Editing a nanobody against a Rhizobium phosphatase

The target is a TIGR01244 family phosphatase from Rhizobium: MHRILPPKEPQMSIRSIDPSFHVTSQIKPSQLREIAELGFKTVICMRPDKEGFLQPSFEEVEEAARGAGLEAHYLPVIPGSISFDQARQLKELLANQSGPILAYCASGMRCVAAYDLAKRA

The starting nanobody, numbered sequentially along its chain, is: DVQLVESGGGLVQPGGSLRLSCAYSGSISYLFSMDWYRQAPGKERELVAGIDFMVVLGADSTNYADSVKGRFTISRDSAKNTVYLQMNSLKPEDTAVYYCNAEAVAGGKEGSYWGQGTQVTVSS

Structure prediction before any mutation:
């Protein structure tokens, strides 16, 4: 009797907003090597530290990103409360990156809302 | 600003089929997901089936509650701005009000939107 392993899902639920900007839900430091292998050059954390139970801190993600050769940026956004200054900061990050960006928050929705506003800023 | 309108509910015998529709409209910048929930009298609202749009590799991802796997199928027709729930082999336990839910960005703001619901009754 042959044992068949279930098919693996893609490891993260990454949504491609456009070729340069992708979003996902909360990531773990252990995933940063895989993120680099997928071809991302930059990770943007849009989730404030200590927002969720057992949430990895930005500092933990940043350390893992550095170890994987990725840039990491902290741009925390409170849900439903994206400011013009935050949109402008995101726009500047988008303009200054040479490769595809993966942004995350709790679910990725905040990142998309911020991106939408940044494109119009 | 997002509107969801469910239709297709009704009375059906056990073993029968129904197809629910959820038509969505409004100024949507990004649509993350469309889900079907149901709520029977005296019970909590529960997730039945969902579609997450445009996940890795550009394909939609579907999920189902264990109680409906193999009987219900969620699908979409983006040309018609509509999500469907095909319900086969219906059981009395499927009797509930069915609600559709969208997680979307509209007007620069993330939000969760709900329809008014459609009644499904499975009875002899």
């Amino acid at each position: 009797m042959h044992r068949i392993l279930p098919p693996k899902e893609p490891q993260m639920s990454i949504r491609s907003i456009d070729p340069s900007f992708h979003v996902t839900s909360q990531i773990k430091p252990s995933q940063l090597r895989e993120i680099a292998e997928l071809g991302f050059k930059t990770v943007i954390c849009m989730r404030p530290d200590k927002e969720g139970f057992l949430q990895p801190s930005f500092e933990e993600v940043e350390e893992a990103a550095r170890g994987a050769g990725l840039e990491a940026h902290y741009l925390p956004v409170i849900p439903g409360s994206i400011s013009f200054d935050q949109a402008r900061q995101l726009k500047e990050l988008l303009a200054n990156q040479s490769g595809p960006i993966l942004a995350y928050c709790a679910s990725g929705m905040r990142c998309v809302a911020a991106y939408d506003l940044a494109k119009r800023a | 600003d997002v509107q969801l309108v469910e239709s297709g509910g009704g009375l059906v015998q056990p073993g029968g089929s129904l197809r629910l529709s959820c038509a969505y409209s409004g100024s949507i910048s990004y649509l993350f997901s469309m889900d079907w929930y149901r709520q029977a009298p005296g019970k909590e609202r529960e997730l039945v089936a969902g579609i997450d749009f445009m996940v890795v590799l550009g394909a939609d991802s579907t999920n189902y509650a264990d109680s409906v796997k193999g009987r219900f199928t969620i699908s979409r027709d983006s040309a018609k701005n509509t999500v469907y729930l095909q319900m086969n082999s219906l059981k009395p336990e499927d009797t509930a009000v069915y609600y559709c839910n969208a997680e979307a960005v509209a007007g620069g703001k993330e939000g969760s939107y709900w329809g008014q619901g459609t009644q499904v009754t499975v009875s002899s």

All structures and outcomes here are computed, so they are predictions of binding rather than measurements.

The first variant changes Phe32 to Trp in the nanobody's CDR1 loop, and the modelled interaction gets much stronger. The starting design cannot be placed reliably on the target, whereas Trp32 now lies against target Arg15, Val23, Ser107, Gly108, Met109 and Val112, with a backbone hydrogen bond to Arg15. The larger ring probably anchors the binder by covering this partly nonpolar patch. This variant becomes the working design.

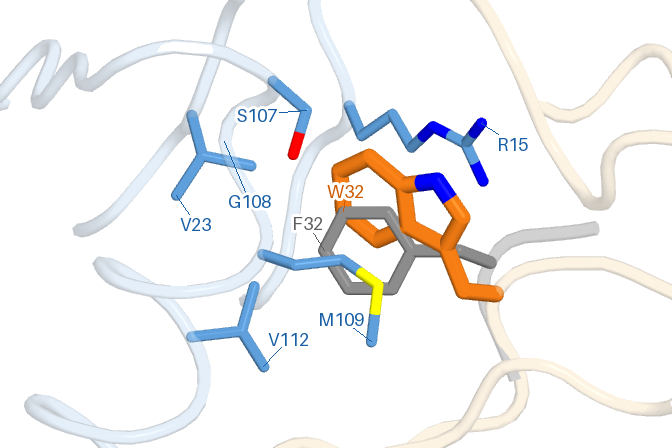
Phe32 to Trp, with the old side chain gray, the new one orange, and target residues including Arg15, Met109 and Val112 blue. Only one of the repeated predictions is pictured each time, with dashes for its possible hydrogen bonds; the text follows the consensus of the predictions, so the two can differ.

Changing Glu110 to Arg in CDR3 makes the modelled interaction much weaker. The glutamate rests against target Met109 and Arg110, and with arginine in its place the binder has no dependable pose. A likely cause is repulsion between the two arginines. Glu110 stays.

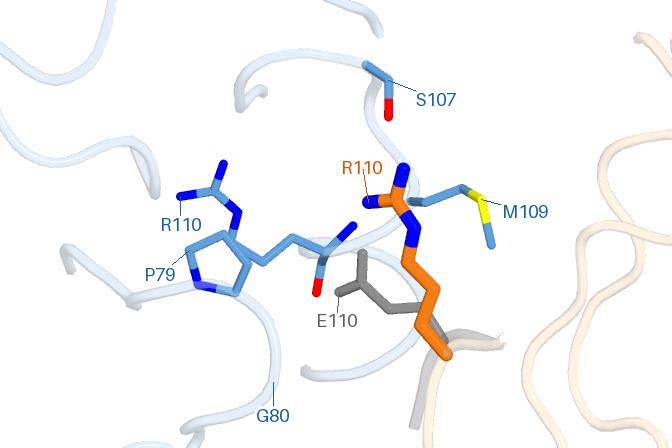
Glu110 to Arg, overlaid on the earlier pose, near target Met109 and Arg110.

With Tyr30 to Arg in CDR1 and Val55 to Ala in CDR2, the modelled interaction weakens sharply. In the working design, Tyr30 covers target Ile17 and Val112, and Val55 meets target Ser13. The variant cannot be positioned with confidence. A charge may suit the nonpolar pair poorly, but the two edits cannot be judged separately, and both are dropped.

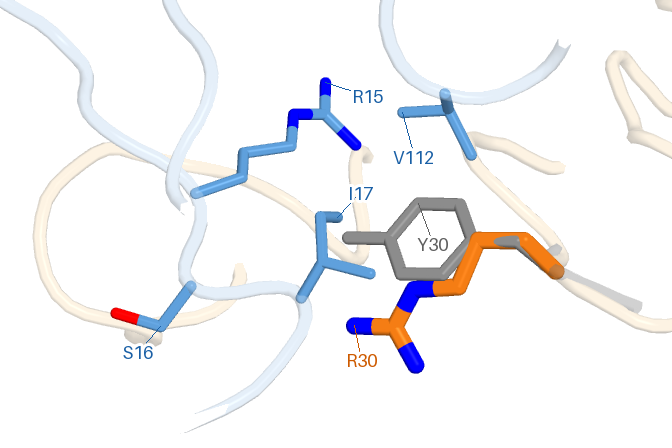
Tyr30 to Arg, overlaid on the earlier pose, near target Ile17 and Val112.

Pairing Asp52 to Trp in CDR2 with Gly107 to Tyr in CDR3 leaves the modelled interaction far weaker. Asp52 only grazes target Arg15, as Gly107 does target Asp116 and Arg120, yet replacing them leaves the pose uncertain. Light contact may not mean there is room for a large ring. Neither edit is kept.

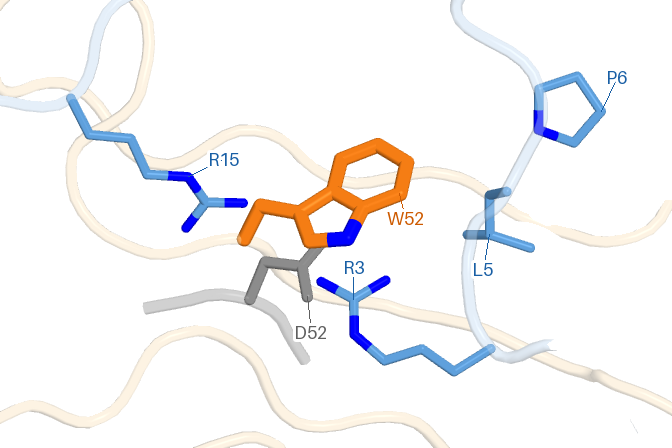
Asp52 to Trp, with target Arg3, Leu5, Pro6 and Arg15.

The next variant combines Ser29 to Phe in CDR1 with Ala106 to Ser in CDR3, and the modelled interaction strengthens. Position 29 trades a hydrogen bond to target Asp116 for packing against Ile17, Val112, Tyr115, Asp116 and Lys119. Position 106 just brushes target Asp116 both before and after. The surface buried by the ring is the likelier explanation, though neither edit is tested alone. Both join the working design.

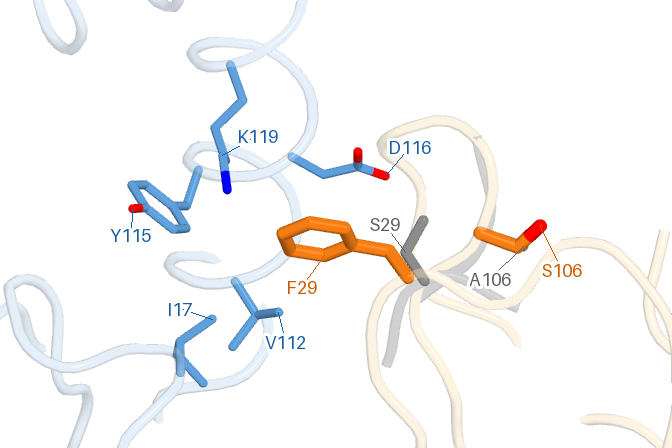
Ser29 to Phe and Ala106 to Ser, with target Ile17, Val112, Tyr115, Asp116 and Lys119.

Gly108 to Ile in CDR3 greatly weakens the modelled interaction. The contacts do not explain why: isoleucine keeps the backbone hydrogen bond to target Asp116 and adds packing on Asp116, Leu117 and Arg120, while binder Glu110 gains a hydrogen bond to the backbone of target Arg110. Perhaps the loop needs a shape that glycine adopts more easily. Gly108 is retained.

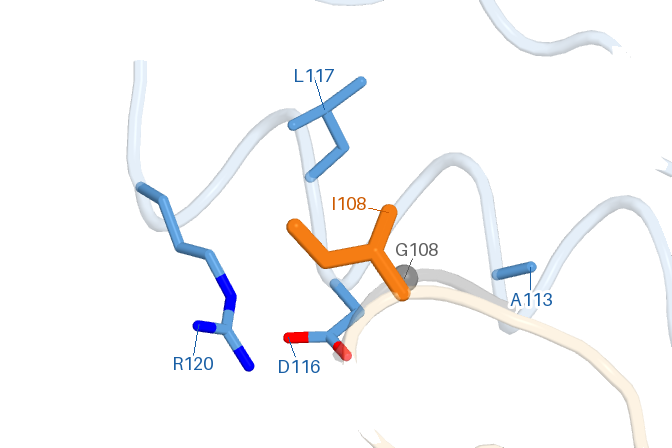
Gly108 to Ile, beside target Asp116, Leu117 and Arg120.

Two neighbouring CDR2 edits, Phe53 to Gln and Met54 to Gly, give a stronger modelled interaction. Position 53 keeps its backbone hydrogen bond to target Arg15. Where Met54 only skims the target, Gly54 forms a hydrogen bond with target Ser16, main chain to main chain. Binder Leu57 gains a similar bond with target Ile14, Tyr30 bonds to the backbone of target Ser16, and Asp52 settles against target Arg15. Shedding bulk may let the loop lie closer to this stretch. Both edits are carried forward.

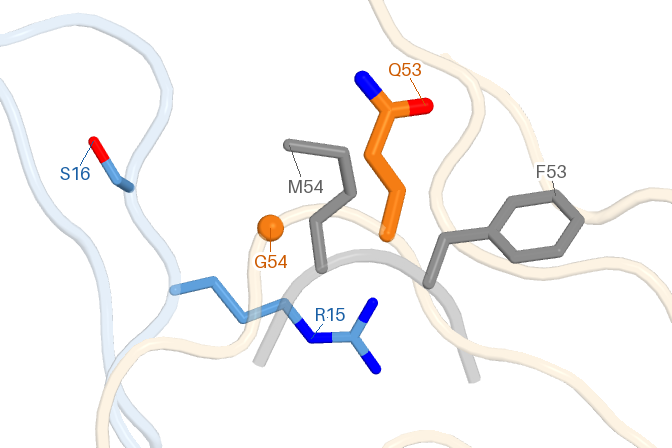
Phe53 to Gln and Met54 to Gly, beside target Arg15 and Ser16.

After Phe29 to Leu in CDR1, the modelled interaction is much weaker. The ring lies across target Val112, Tyr115, Asp116 and Lys119, but leucine makes no lasting contact. Binder Tyr30 also loses its bond to target Ser16, although Val56 now touches that serine. Being hydrophobic seems insufficient here without the ring's reach and flat face, and Phe29 stays.

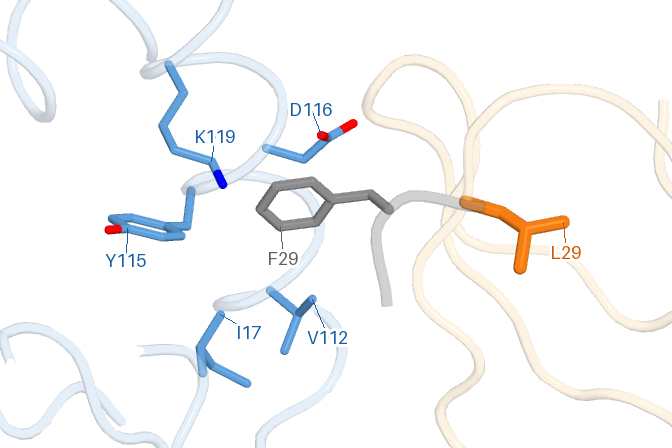
Phe29 to Leu, with target Val112, Tyr115, Asp116 and Lys119.

Lys109 to Met in CDR3 leaves the modelled interaction about the same. A faint contact with target Ala113 gives way to packing on target Gly80, and neither appears to matter much. The working design keeps its lysine.

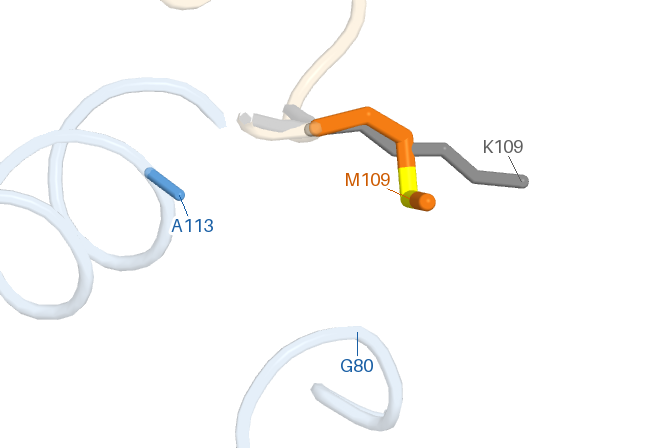
Lys109 to Met, with target Gly80 and Ala113.

Changing Gly108 to Arg weakens the modelled interaction substantially. Arginine reaches target Leu117 but gives up the backbone hydrogen bond to Asp116. Binder Val105 comes away from target Met109 and Asp116, while Val56 gains contact with target Ser16. Since both a nonpolar and a charged side chain fare badly at 108, the trouble is probably bulk or lost flexibility. The edit is discarded.

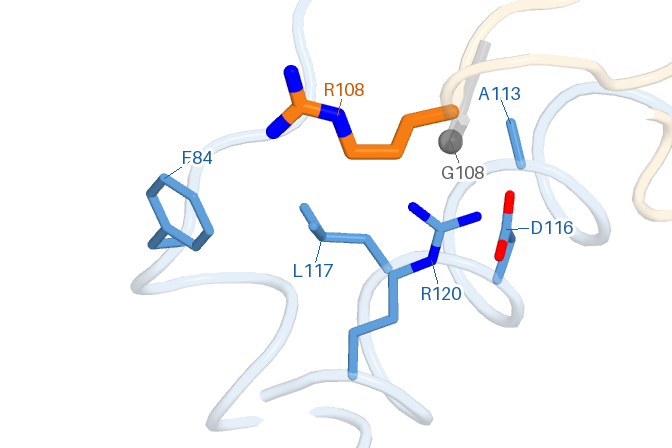
Gly108 to Arg, near target Asp116, Leu117 and Arg120.

With Gly107 to Asp, the modelled interaction is essentially unchanged. Glycine sits loosely by target Asp116, Leu117 and Arg120, while aspartate makes a backbone hydrogen bond to Asp116 and a salt bridge with Arg120. The cost of pulling charged groups out of water may cancel the benefit. Gly107 remains in the working design.

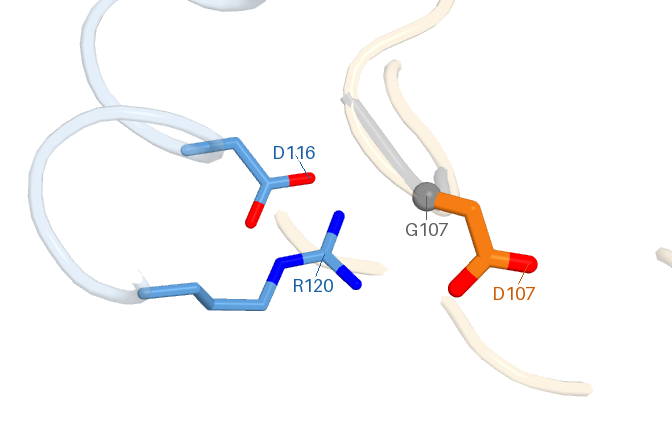
Gly107 to Asp, with target Asp116 and Arg120.

Glu110 to Ile makes the modelled interaction weaker. Isoleucine still meets target Met109 but no longer Arg110. Binder Glu103 and Val105 both lose their packing on target Met109, though binder Gly107 gains a backbone hydrogen bond to target Asp116. Together with the arginine variant, this suggests that a negative charge suits the spot beside target Arg110. The glutamate is kept.

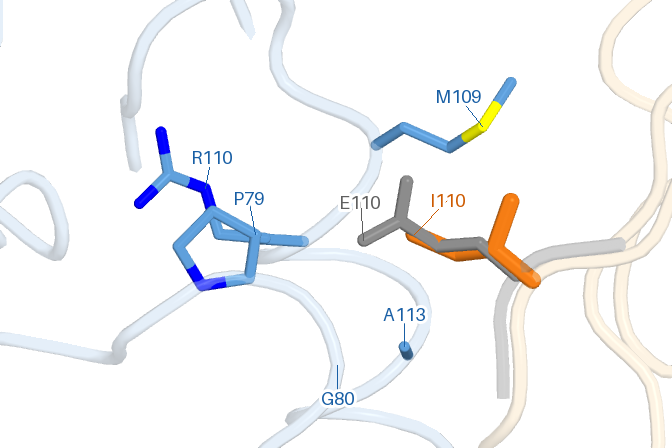
Glu110 to Ile, near target Met109, Arg110 and Ala113.

In CDR2, Val55 to Ile makes no appreciable difference to the modelled interaction. Valine lightly touches target Ser13, Ile14 and Arg15, whereas isoleucine rests on Arg15 and its neighbour Val56 picks up target Ser16. This extra packing seems to add little, and the edit is not adopted.

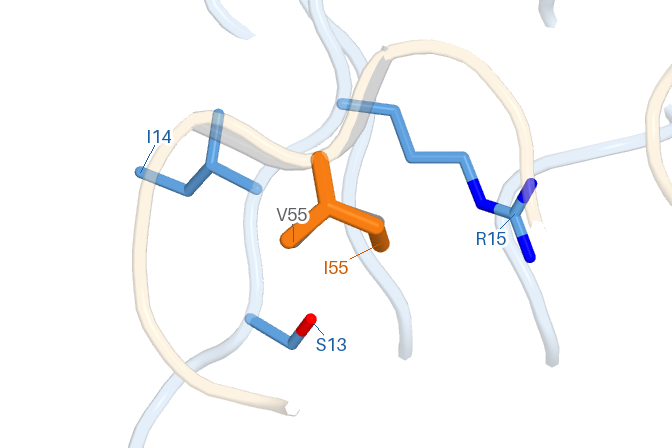
Val55 to Ile, beside target Ser13, Ile14 and Arg15.

A variant carrying Gly108 to Tyr and Glu110 to Asp has a far weaker modelled interaction. Like isoleucine, tyrosine keeps the backbone bond to target Asp116 and lies against Asp116, Leu117 and Arg120. The shorter aspartate keeps contact with target Met109 but loses Arg110. Either edit could be responsible, and neither is carried forward.

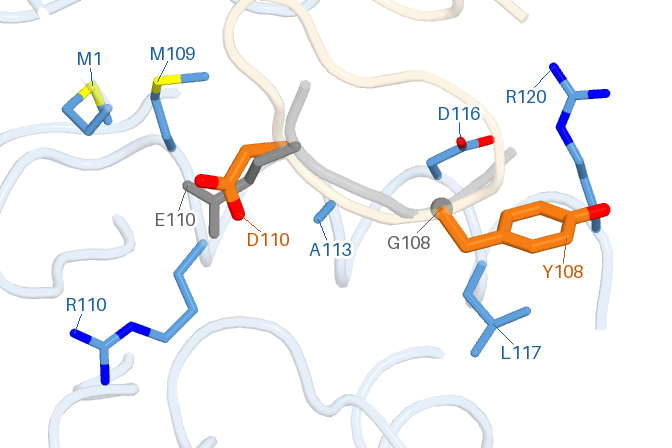
Gly108 to Tyr and Glu110 to Asp, with target Met109, Arg110, Asp116, Leu117 and Arg120.

When Gly54 to Met is combined with Glu110 to Asp, the modelled interaction gets much weaker. Methionine loses the main-chain bond with target Ser16 and only brushes Arg15, and aspartate again misses target Arg110. Binder Tyr30 loses its bond to target Ser16 and gains packing on Arg15, while Asp52 loses its packing on that arginine and Val56 its main-chain bond with target Ile14. This fits the idea that glycine lets CDR2 sit close, though the aspartate may share the blame. Both edits are dropped.

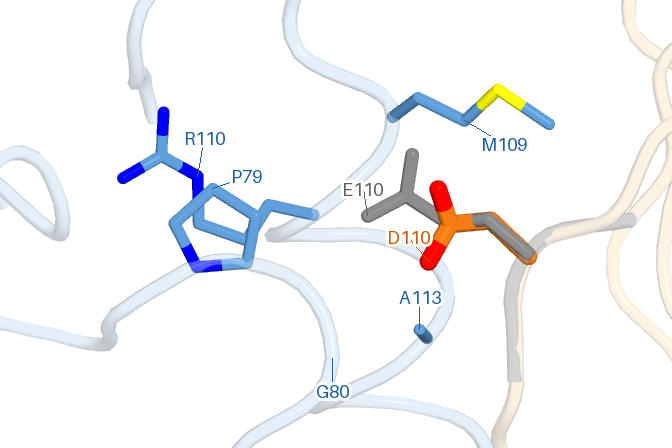
Glu110 to Asp, near target Met109, Arg110 and Ala113.

The best design overall carries Ser29 to Phe, Phe32 to Trp, Phe53 to Gln, Met54 to Gly and Ala106 to Ser. Its modelled interaction is much stronger than the starting design's, and its interface is predicted with confidence.

Its sequence is: DVQLVESGGGLVQPGGSLRLSCAYSGSIFYLWSMDWYRQAPGKERELVAGIDQGVVLGADSTNYADSVKGRFTISRDSAKNTVYLQMNSLKPEDTAVYYCNAEAVSGGKEGSYWGQGTQVTVSS

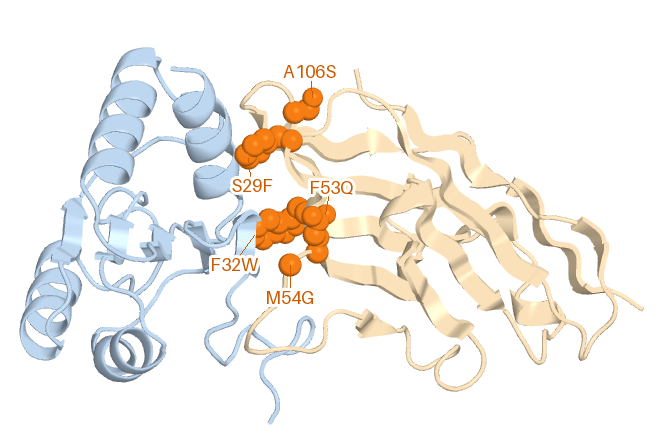
The final complex, with the target pale blue, the binder pale orange and the side chains that differ from the start as orange spheres.

Against this target, the predictions favor aromatic side chains in CDR1: Trp32 on the patch around target Val23, Met109 and Val112, Phe29 across target Val112, Tyr115, Asp116 and Lys119, and Tyr30 on target Ile17 and Val112. In CDR2 they favor a close backbone fit along target Ser13 to Ser16, with hydrogen bonds from Gln53, Gly54, Val56 and Leu57, and a salt bridge from Asp52 to target Arg15. In CDR3 they favor glycine at 108, bonded to target Asp116, and glutamate at 110 beside target Arg110, with Glu103 and Val105 resting on target Met109.

The predictions argue against smaller side chains at binder positions 29 and 32, bulk at 108, and a positive or nonpolar residue at 110. Arg30, Trp52, Met54, Tyr107 and Asp110 in the binder are also suspect, though only from paired edits. The added contacts tried at binder positions 55, 107 and 109 bring no predicted gain, so a new contact alone is not a reason to keep an edit.